Biochemist: The target is the YdhG-like domain-containing protein, from bacteria, and the starting design is a 68-residue minibinder.
Target sequence: MEAVKNVDAYIKKFPADIQERLRAIRTIIKNTAPDAKEMISYGMPAYKLNGKPLVYFAGYKNHIGFYATPNGHAAFQKELSAYKQGKGSVQFPLTEPLPSDLIKKIVVFRINDVTNK
Starting binder sequence: DEEEEEDVEEERRIFRLMLPALRRLLRRRRAAGGAPTEETERERAEIAFVRFVLADLWERLAKAAAEQ

This is the structural model for those sequences.
């Protein structure tokens, strides 16, 4: 994928059905973490709060890859067990609706993790 | 098949961006010493994220290479 400058440009490079799903997860994250800075990092949409990683996502052919950092992934392991996971990601298949409430809960947890001492 | 190849290629692209970034972050951490500051805490958080995702990508990329 060609280098992209922002999340809008990133999403536009995908087929229309994948774009819809990418916009949905983007909206969930932005609504839940309005103070997080949105950017492209490592070639994918990235969200940082206080300069620290919050959550990242990437588009794939058949799923959205979601990266909740080590703490976020560990905190929701039981809920995430319904999805295919790697060591650093969870996969939300395009054949199912995004788990909006779960994604929101993970982002809230990550906000608290980043902002608490 | 074709869908898996495209996913592997995207994962490889991300891996190629993250690995050099991790190396740079580790060099900076070594040069900065161990004192906790806002900048070193941000760097430690970034290192933890990159290590986490790289472990995931490495396993999938190694599996894909073995199947070829």
């Amino acid at each position: 994928m060609e280098a992209v400058k922002n999340v809008d440009a990133y999403i536009k490079k995908f087929p229309a059905d994948i774009q819809e799903r990418l916009r949905a997860i983007r909206t969930i994250i932005k609504n839940t973490a309005p103070d997080a800075k949105e950017m492209i990092s490592y070639g994918m949409p990235a969200y940082k709060l206080n300069g620290k990683p919050l959550v990242y996502f990437a588009g794939y052919k058949n799923h959205i890859g979601f990266y909740a950092t080590p703490n976020g992934h560990a905190a929701f392991q039981k809920e995430l067990s319904a999805y295919k996971q790697g060591k650093g990601s969870v996969q939300f298949p395009l054949t199912e609706p995004l788990p909006s409430d779960l994604i929101k809960k993970i982002v809230v947890f990550r906000i608290n993790d980043v902002t608490n001492k | 098949d074709e869908e898996e190849e495209e996913d592997v290629e995207e994962e490889r692209r991300i891996f190629r961006l993250m690995l050099p970034a991790l190396r740079r972050l580790l060099r900076r951490r070594r040069a900065a010493g161990g004192a906790p500051t806002e900048e070193t805490e941000r760097e430690r958080a970034e290192i933890a994220f990159v290590r986490f995702v790289l472990a995931d990508l490495w396993e999938r990329l190694a599996k894909a290479a073995a199947e070829q």
The structures and binding outcomes we discuss are all computed, scored by a model on the predicted interface, and none has been measured. The first mutant carries L17I in the binder's helix 1 and F49R in its helix 2. How does it compare with the starting design, our first baseline?

Structural biologist: Predicted affinity is much lower, so the baseline stands. There, binder L17 packs against the target's Y42, while F49 fills a pocket formed by the target's Y42, P53, Y56, Y67 and T69. The mutant has no docked pose that the model trusts, so its new contacts can't be read. A charged arginine probably suits that largely aromatic pocket poorly, though the pair doesn't isolate either edit.

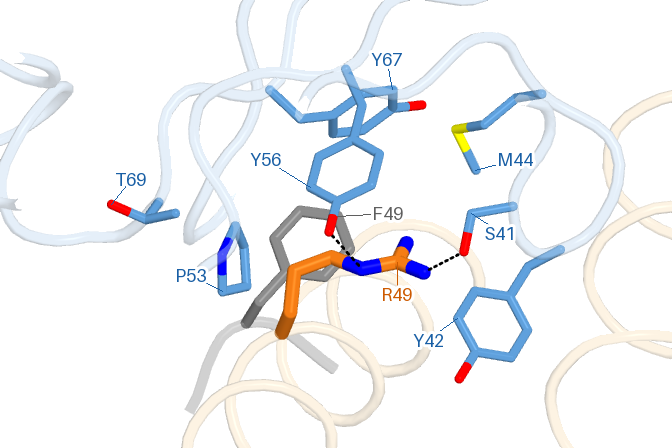
Close-up of F49R, with the old side chain in gray, the new one in orange and target residues, including Y42, P53, Y56 and Y67, in blue. Here and below, any dashes link polar atoms that lie close in one sampled model; the discussion ignores those that don't recur across predictions.

Biochemist: Next, E3R near the start of helix 1, together with E59Y late in helix 2. What happens?

Structural biologist: The score hardly moves, and the baseline is kept. E3 had packed against the target's K61 and hydrogen-bonded to its N62; R3 holds no lasting contact. Like charges on R3 and K61 may explain that. At the other end, E59 only grazed the target's K87, whereas Y59 packs against it. A loss and a gain appear together, with no net change predicted.

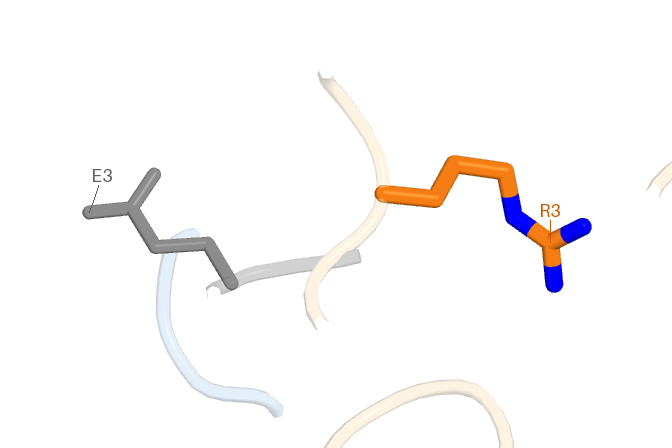
Close-up of E3R, with the old binder laid onto the new pose; no target residue is close enough to be drawn.

Biochemist: What if E59Y is paired with A55E instead, both in helix 2?

Structural biologist: By the score this mutant is level with the baseline, which we retain. A55 touches nothing on the target, and neither does E55. This time Y59 finds no stable partner, so its packing on the target's K87 in the previous mutant isn't dependable. Both positions seem to lie at the margin of the interface.

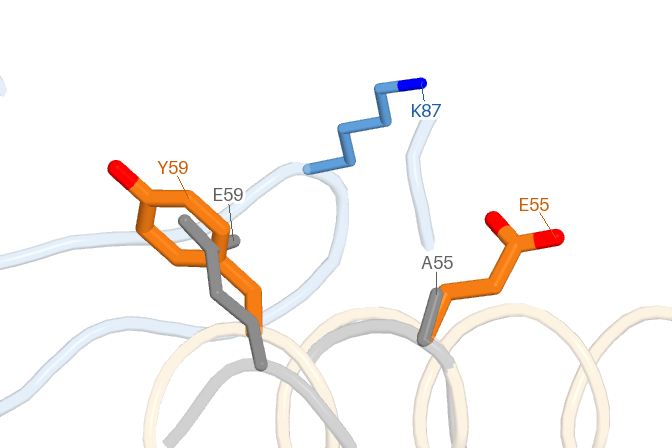
Close-up of E59Y and A55E, with the target's K87 drawn.

Biochemist: Now L25P, towards the end of helix 1, with E46A in helix 2.

Structural biologist: This one is inferior by the score, and the baseline remains. L25 makes only slight contact with the target's Y42. E46 does more: it packs against and hydrogen-bonds to that same Y42, and forms a salt bridge with the target's K48. Alanine can offer neither polar interaction. The model gives no reliable pose for the mutant, and proline's tendency to disrupt helices could also contribute, so the blame can't be divided.

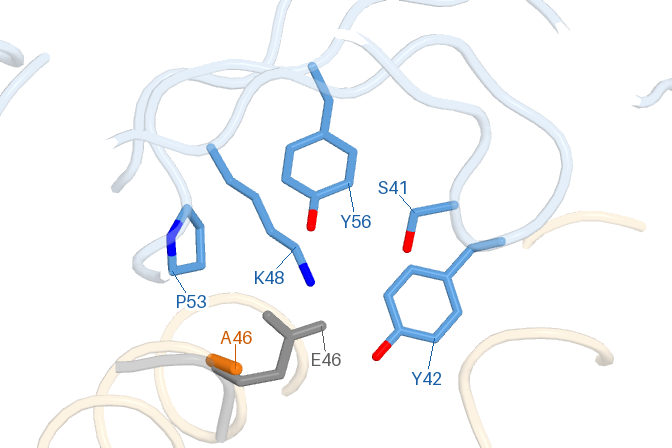
Close-up of E46A, with target residues including Y42 and K48 drawn.

Biochemist: The next mutant has A21R in helix 1 and D56E in helix 2. The second edit keeps the negative charge. Does the pair hold up?

Structural biologist: Predicted affinity is lower, and neither edit is carried forward. A21 rests against the target's Y42. D56 packs on the target's G86 and hydrogen-bonds to S89 and to the backbone of K87 and G88. With the docking now uncertain, we can't see which of these survive. One possible reason is size: both new side chains are longer than the ones they replace.

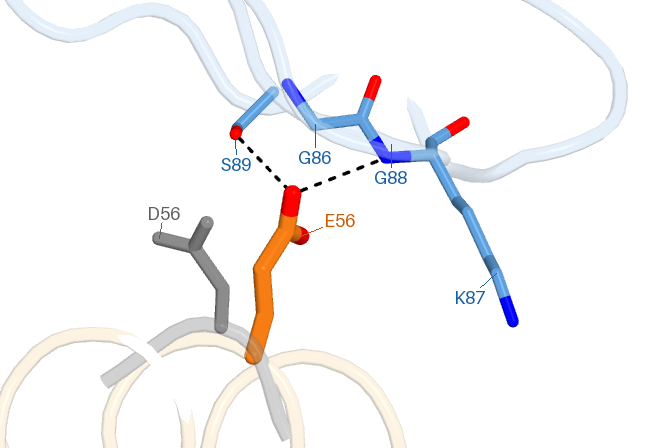
Close-up of D56E, with the target's G86, K87, G88 and S89 drawn.

Biochemist: D56Q, then, alongside M18I in helix 1?

Structural biologist: The mutant is far inferior by the score; the baseline doesn't change. M18 packs on the target's Y42, and D56 has the hydrogen bonds just described. Glutamine is longer than aspartate and lacks its charge, which may suit the G86–S89 stretch less well. Again no trustworthy pose emerges, and M18I may share the responsibility.

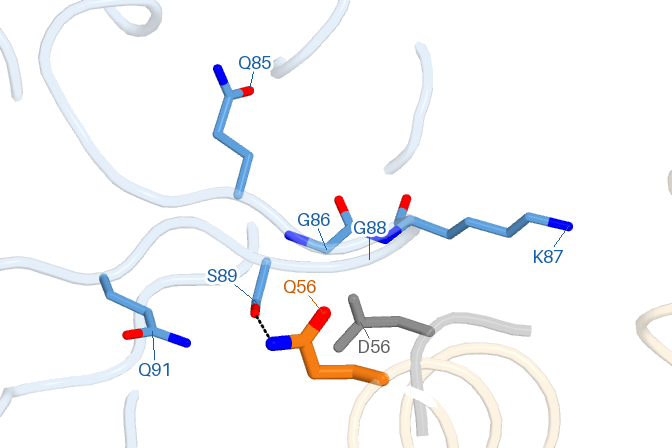
Close-up of D56Q, with target residues including G86, K87, G88 and S89 drawn.

Biochemist: Let's return to the aromatic pocket: F49L, combined with L25T in helix 1.

Structural biologist: Predicted affinity drops sharply, so the baseline is unchanged. Leucine is greasy like phenylalanine but has no aromatic ring to set against the target's Y42, Y56 and Y67, a plausible reason for the drop. The model can't place this mutant confidently, and L25T, at a position that makes only slight contact with Y42, can't be ruled out as a cause.

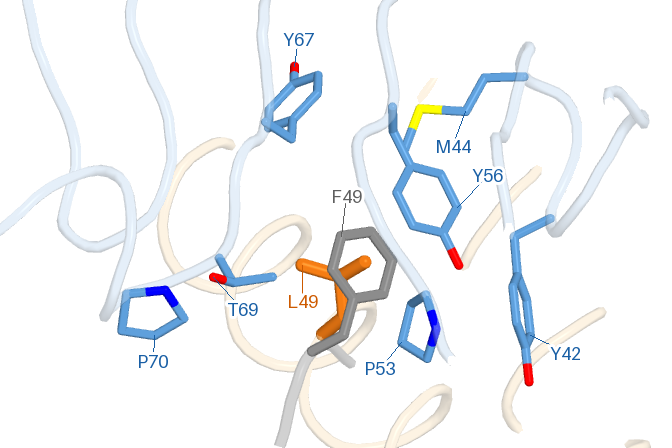
Close-up of F49L, with target residues including Y42, P53, Y56 and Y67 drawn.

Biochemist: E11K reverses a charge in helix 1, and F52H puts a more polar ring in helix 2. What does this pair do?

Structural biologist: Predicted affinity is higher, and both edits enter the baseline. K11 still packs on the target's Y60, as E11 did, and adds a hydrogen bond to its H63. H52 keeps the packing on the target's P70. There are costs: E3 no longer packs on K61, F49 loses Y42, and R60 exchanges its hydrogen bond to S89 for one to the backbone of Q85. The new polar contact at H63 may help, but the two edits aren't separated.

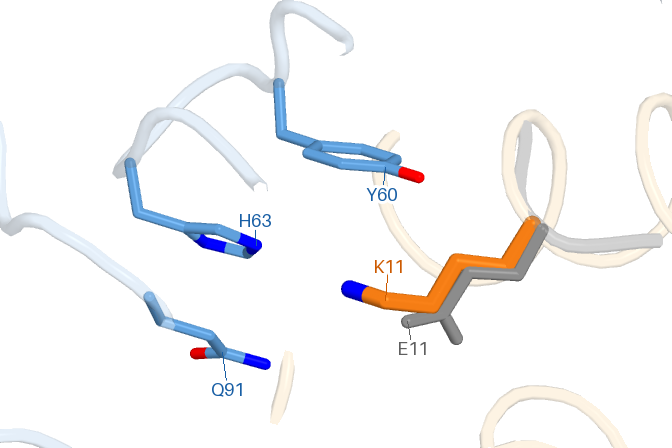
Close-up of E11K, with the target's Y60, H63 and Q91 drawn.

Biochemist: On that new baseline, E46R and F49I sit close together in helix 2. How do they fare?

Structural biologist: Much worse by the score, so the E11K/F52H baseline stays. E46 pairs with the target's K48, and arginine would set positive charge against positive charge, a likely problem. F49 packs here on the target's P53, Y56 and Y67. No dependable pose is available to show what I49 does, nor which edit matters more.

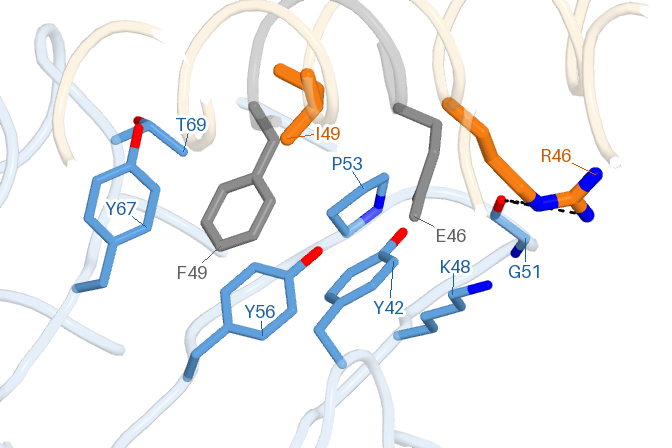
Close-up of E46R and F49I, with target residues including Y42, K48, P53 and Y56 drawn.

Biochemist: And two greasy replacements in helix 1, E4L and D7I?

Structural biologist: Predicted affinity is far lower, and both are dropped. D7 packs on the target's Y60 and K61 and hydrogen-bonds to the backbone of K61 and N62; isoleucine's side chain can't make such bonds, which probably hurts. The binder shifts, leaving L4 and I7 without lasting contacts. E6 picks up new contacts with Y60 and K61 but gives up its salt bridge to K61, and K11 loses both Y60 and H63.

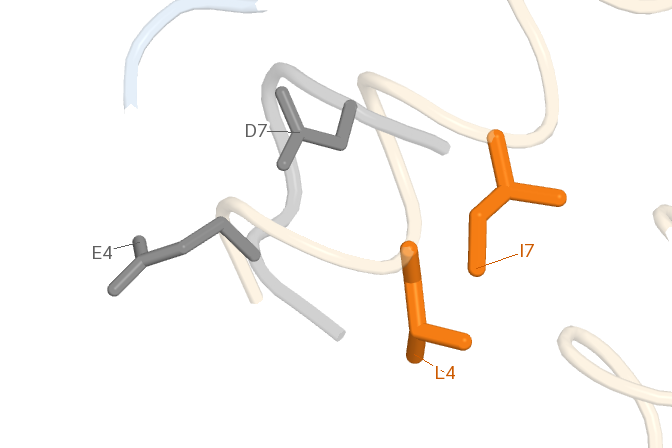
Close-up of D7I and E4L, with the old binder laid onto the new pose; no target residue is close enough to be drawn.

Biochemist: Suppose E4L is kept but paired with F49I, leaving D7 alone?

Structural biologist: It's still inferior by the score, and the baseline holds. This mutant does dock confidently. L4 packs on the target's K61 and N62, which E4 merely grazed. I49 keeps P53 and Y56 and gains T69, but loses Y67, perhaps because it is smaller and not aromatic. Elsewhere, E6 loses its salt bridge to K61 and E46 its packing on Y42, while M18 gains M44.

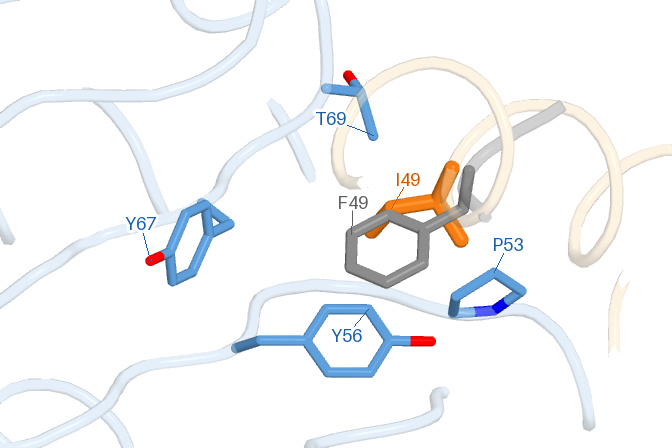
Close-up of F49I, with the target's P53, Y56, Y67 and T69 drawn.

Biochemist: D7N is a subtler change in helix 1. It comes with R60I, near the end of helix 2.

Structural biologist: Predicted affinity is much higher, and both edits join the baseline. N7 keeps its packing on the target's Y60 and K61 and its hydrogen bond to the K61 backbone, and now bonds to N62 itself rather than to that residue's backbone. I60 gives up the bond to Q85 and just grazes Q91. E3 and E6 pack on K61, and F49 regains Y42. An uncharged amide may suit the stretch beside K61 and N62, but these modest changes don't fully account for so large a gain.

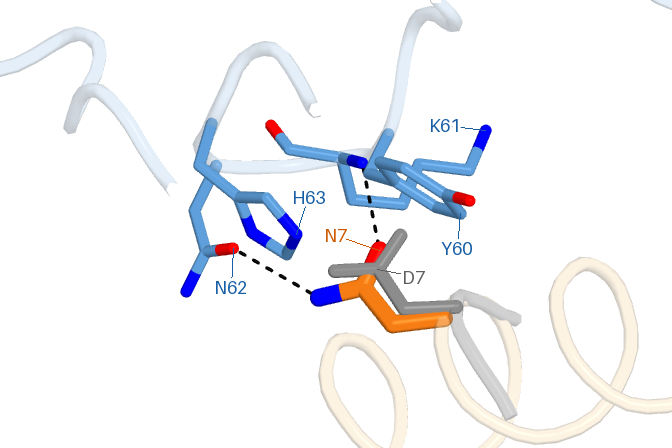
Close-up of D7N, with the target's Y60, K61, N62 and H63 drawn.

Biochemist: With those four edits in place, what do R42E and A48E in helix 2 do?

Structural biologist: They leave the score about where it was, so they aren't adopted. E42 packs on the target's G51 just as R42 does, despite the opposite charge. A48 only brushes the target's P70, and E48 has no steady contact. Little at the interface depends on either side chain, it seems.

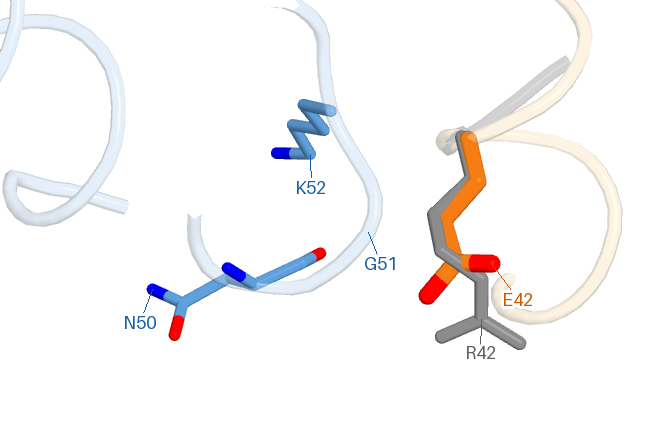
Close-up of R42E, with the target's N50, G51 and K52 drawn.

Biochemist: E10K in helix 1 and I60F in helix 2?

Structural biologist: Predicted affinity is lower; the baseline keeps E10 and I60. Both side chains at position 10 pack on the target's Y60, and both at position 60 barely meet Q91. The visible loss is nearby, where R13 no longer hydrogen-bonds to the backbone of the target's G43. Placing a second positive charge near R13 might disturb it, but that's only an inference.

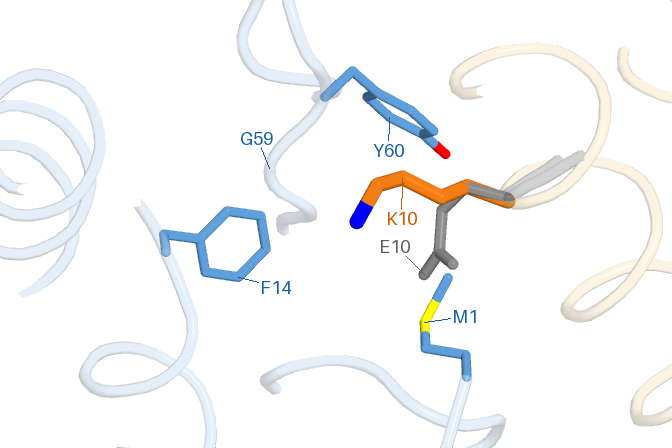
Close-up of E10K, with target residues including M1 and Y60 drawn.

Biochemist: Now E3S and M18W, both in helix 1. Could a larger ring work against the target's Y42?

Structural biologist: Not according to the score, which is far lower, and the baseline stays put. M18 packs on Y42 and E3 on the target's K61. Tryptophan's bulk may not fit where methionine does, but without a reliable pose that remains a guess. Serine also removes the negative charge facing K61, so the cause is shared or unknown.

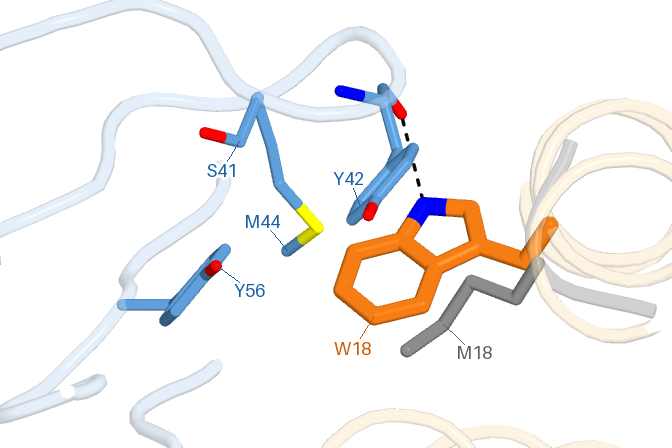
Close-up of M18W, with target residues including Y42 and M44 drawn.

Biochemist: What about tyrosine twice, A21Y in helix 1 and D56Y in helix 2?

Structural biologist: The mutant is greatly inferior by the score, and we stay with the baseline. D56 now packs on the target's G86 and S89, and hydrogen-bonds to S89 and to the backbone of K87, G88 and S89. Tyrosine is much bulkier and uncharged, so it probably can't replace that network. A21Y also crowds a small residue's place against Y42, and the docking can't be trusted.

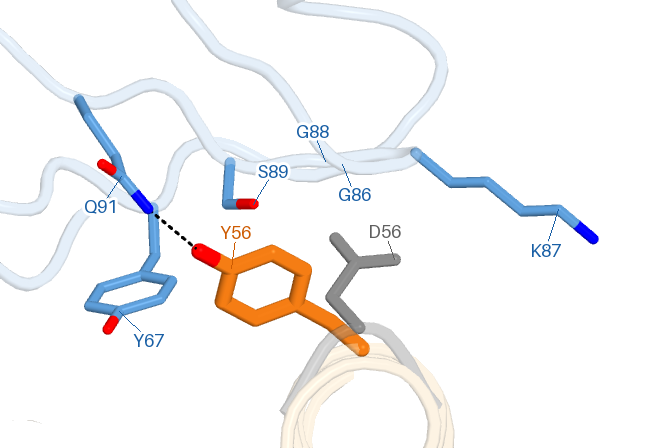
Close-up of D56Y, with target residues including G86, K87, G88 and S89 drawn.

Biochemist: Then the opposite approach: D56G, which removes the side chain, along with E10D in helix 1.

Structural biologist: Predicted affinity again falls steeply, and the baseline is unaltered. Here the pose is readable. G56 only skims the target's K87, and all of D56's hydrogen bonds are gone, as expected without a side chain. D10 still packs on Y60, yet R13 loses the G43 backbone, as it did with E10K, and F49 loses T69. The loss at 56 looks most telling, though E10D isn't cleared.

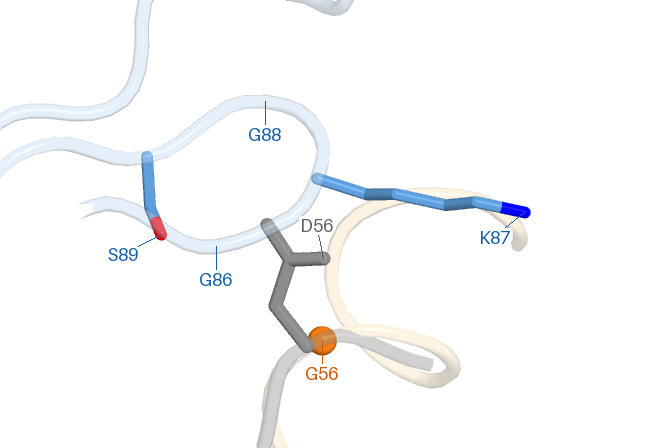
Close-up of D56G, with the target's G86, K87, G88 and S89 drawn.

Biochemist: Last, A45V and H52W, both in helix 2.

Structural biologist: By the score it's far inferior, and the baseline survives. That's surprising from the contacts: W52 keeps P70 and adds T69, H73, K87 and G88, including a hydrogen bond to the K87 backbone. V45 moves from the target's K52 to P53. Meanwhile N7 loses K61, K11 its bond to H63, and D56 its bond to the S89 backbone. Perhaps the bulky ring disturbs its surroundings, but the contacts don't settle it.

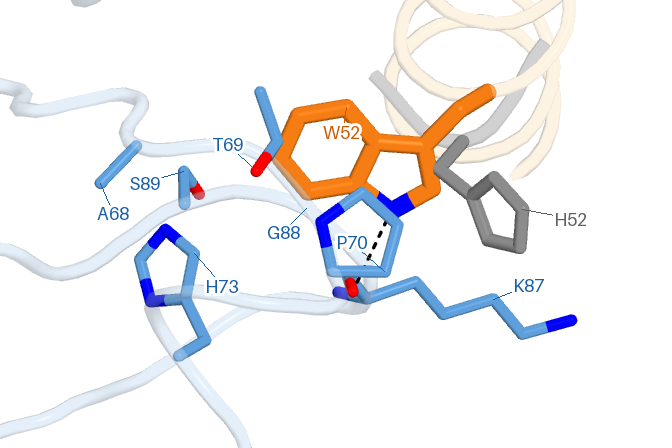
Close-up of H52W, with target residues including T69, P70, H73 and K87 drawn.

Biochemist: So which design finishes best overall?

Structural biologist: The baseline carrying E11K, F52H, D7N and R60I, with predicted affinity far higher than the start's.
Final binder sequence: DEEEEENVEEKRRIFRLMLPALRRLLRRRRAAGGAPTEETERERAEIAFVRHVLADLWEILAKAAAEQ

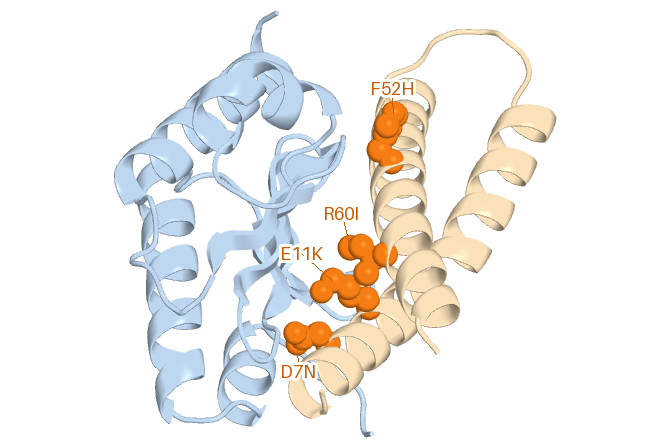
The whole final complex, with the target in pale blue, the binder in pale orange and the side chains that differ from the start as orange spheres.

Biochemist: What, then, does this target want from a binder?

Structural biologist: The predictions favor a large aromatic at 49, for the pocket lined by the target's Y42, P53, Y56, Y67 and T69; arginine, leucine and isoleucine all came in inferior mutants. They favor aspartate at 56, beside G86 to S89, where glutamate, glutamine, tyrosine and glycine did no better. At 46, keep a negative charge for K48. Against Y42, keep methionine at 18 and a small alanine at 21. Since these edits always came in pairs, each lesson is likely rather than proven.

Biochemist: And along the rest of helix 1?

Structural biologist: Polar side chains suit the target's Y60 to H63 stretch: asparagine at 7, lysine at 11 and glutamate at 10. Avoid a greasy residue at 7. At 52, histidine came with a gain and tryptophan with a large loss. Positions 42, 48, 55 and 59 look tolerant, so they offer little leverage. I14, V50 and V53 also touch the target, but no edit tested them.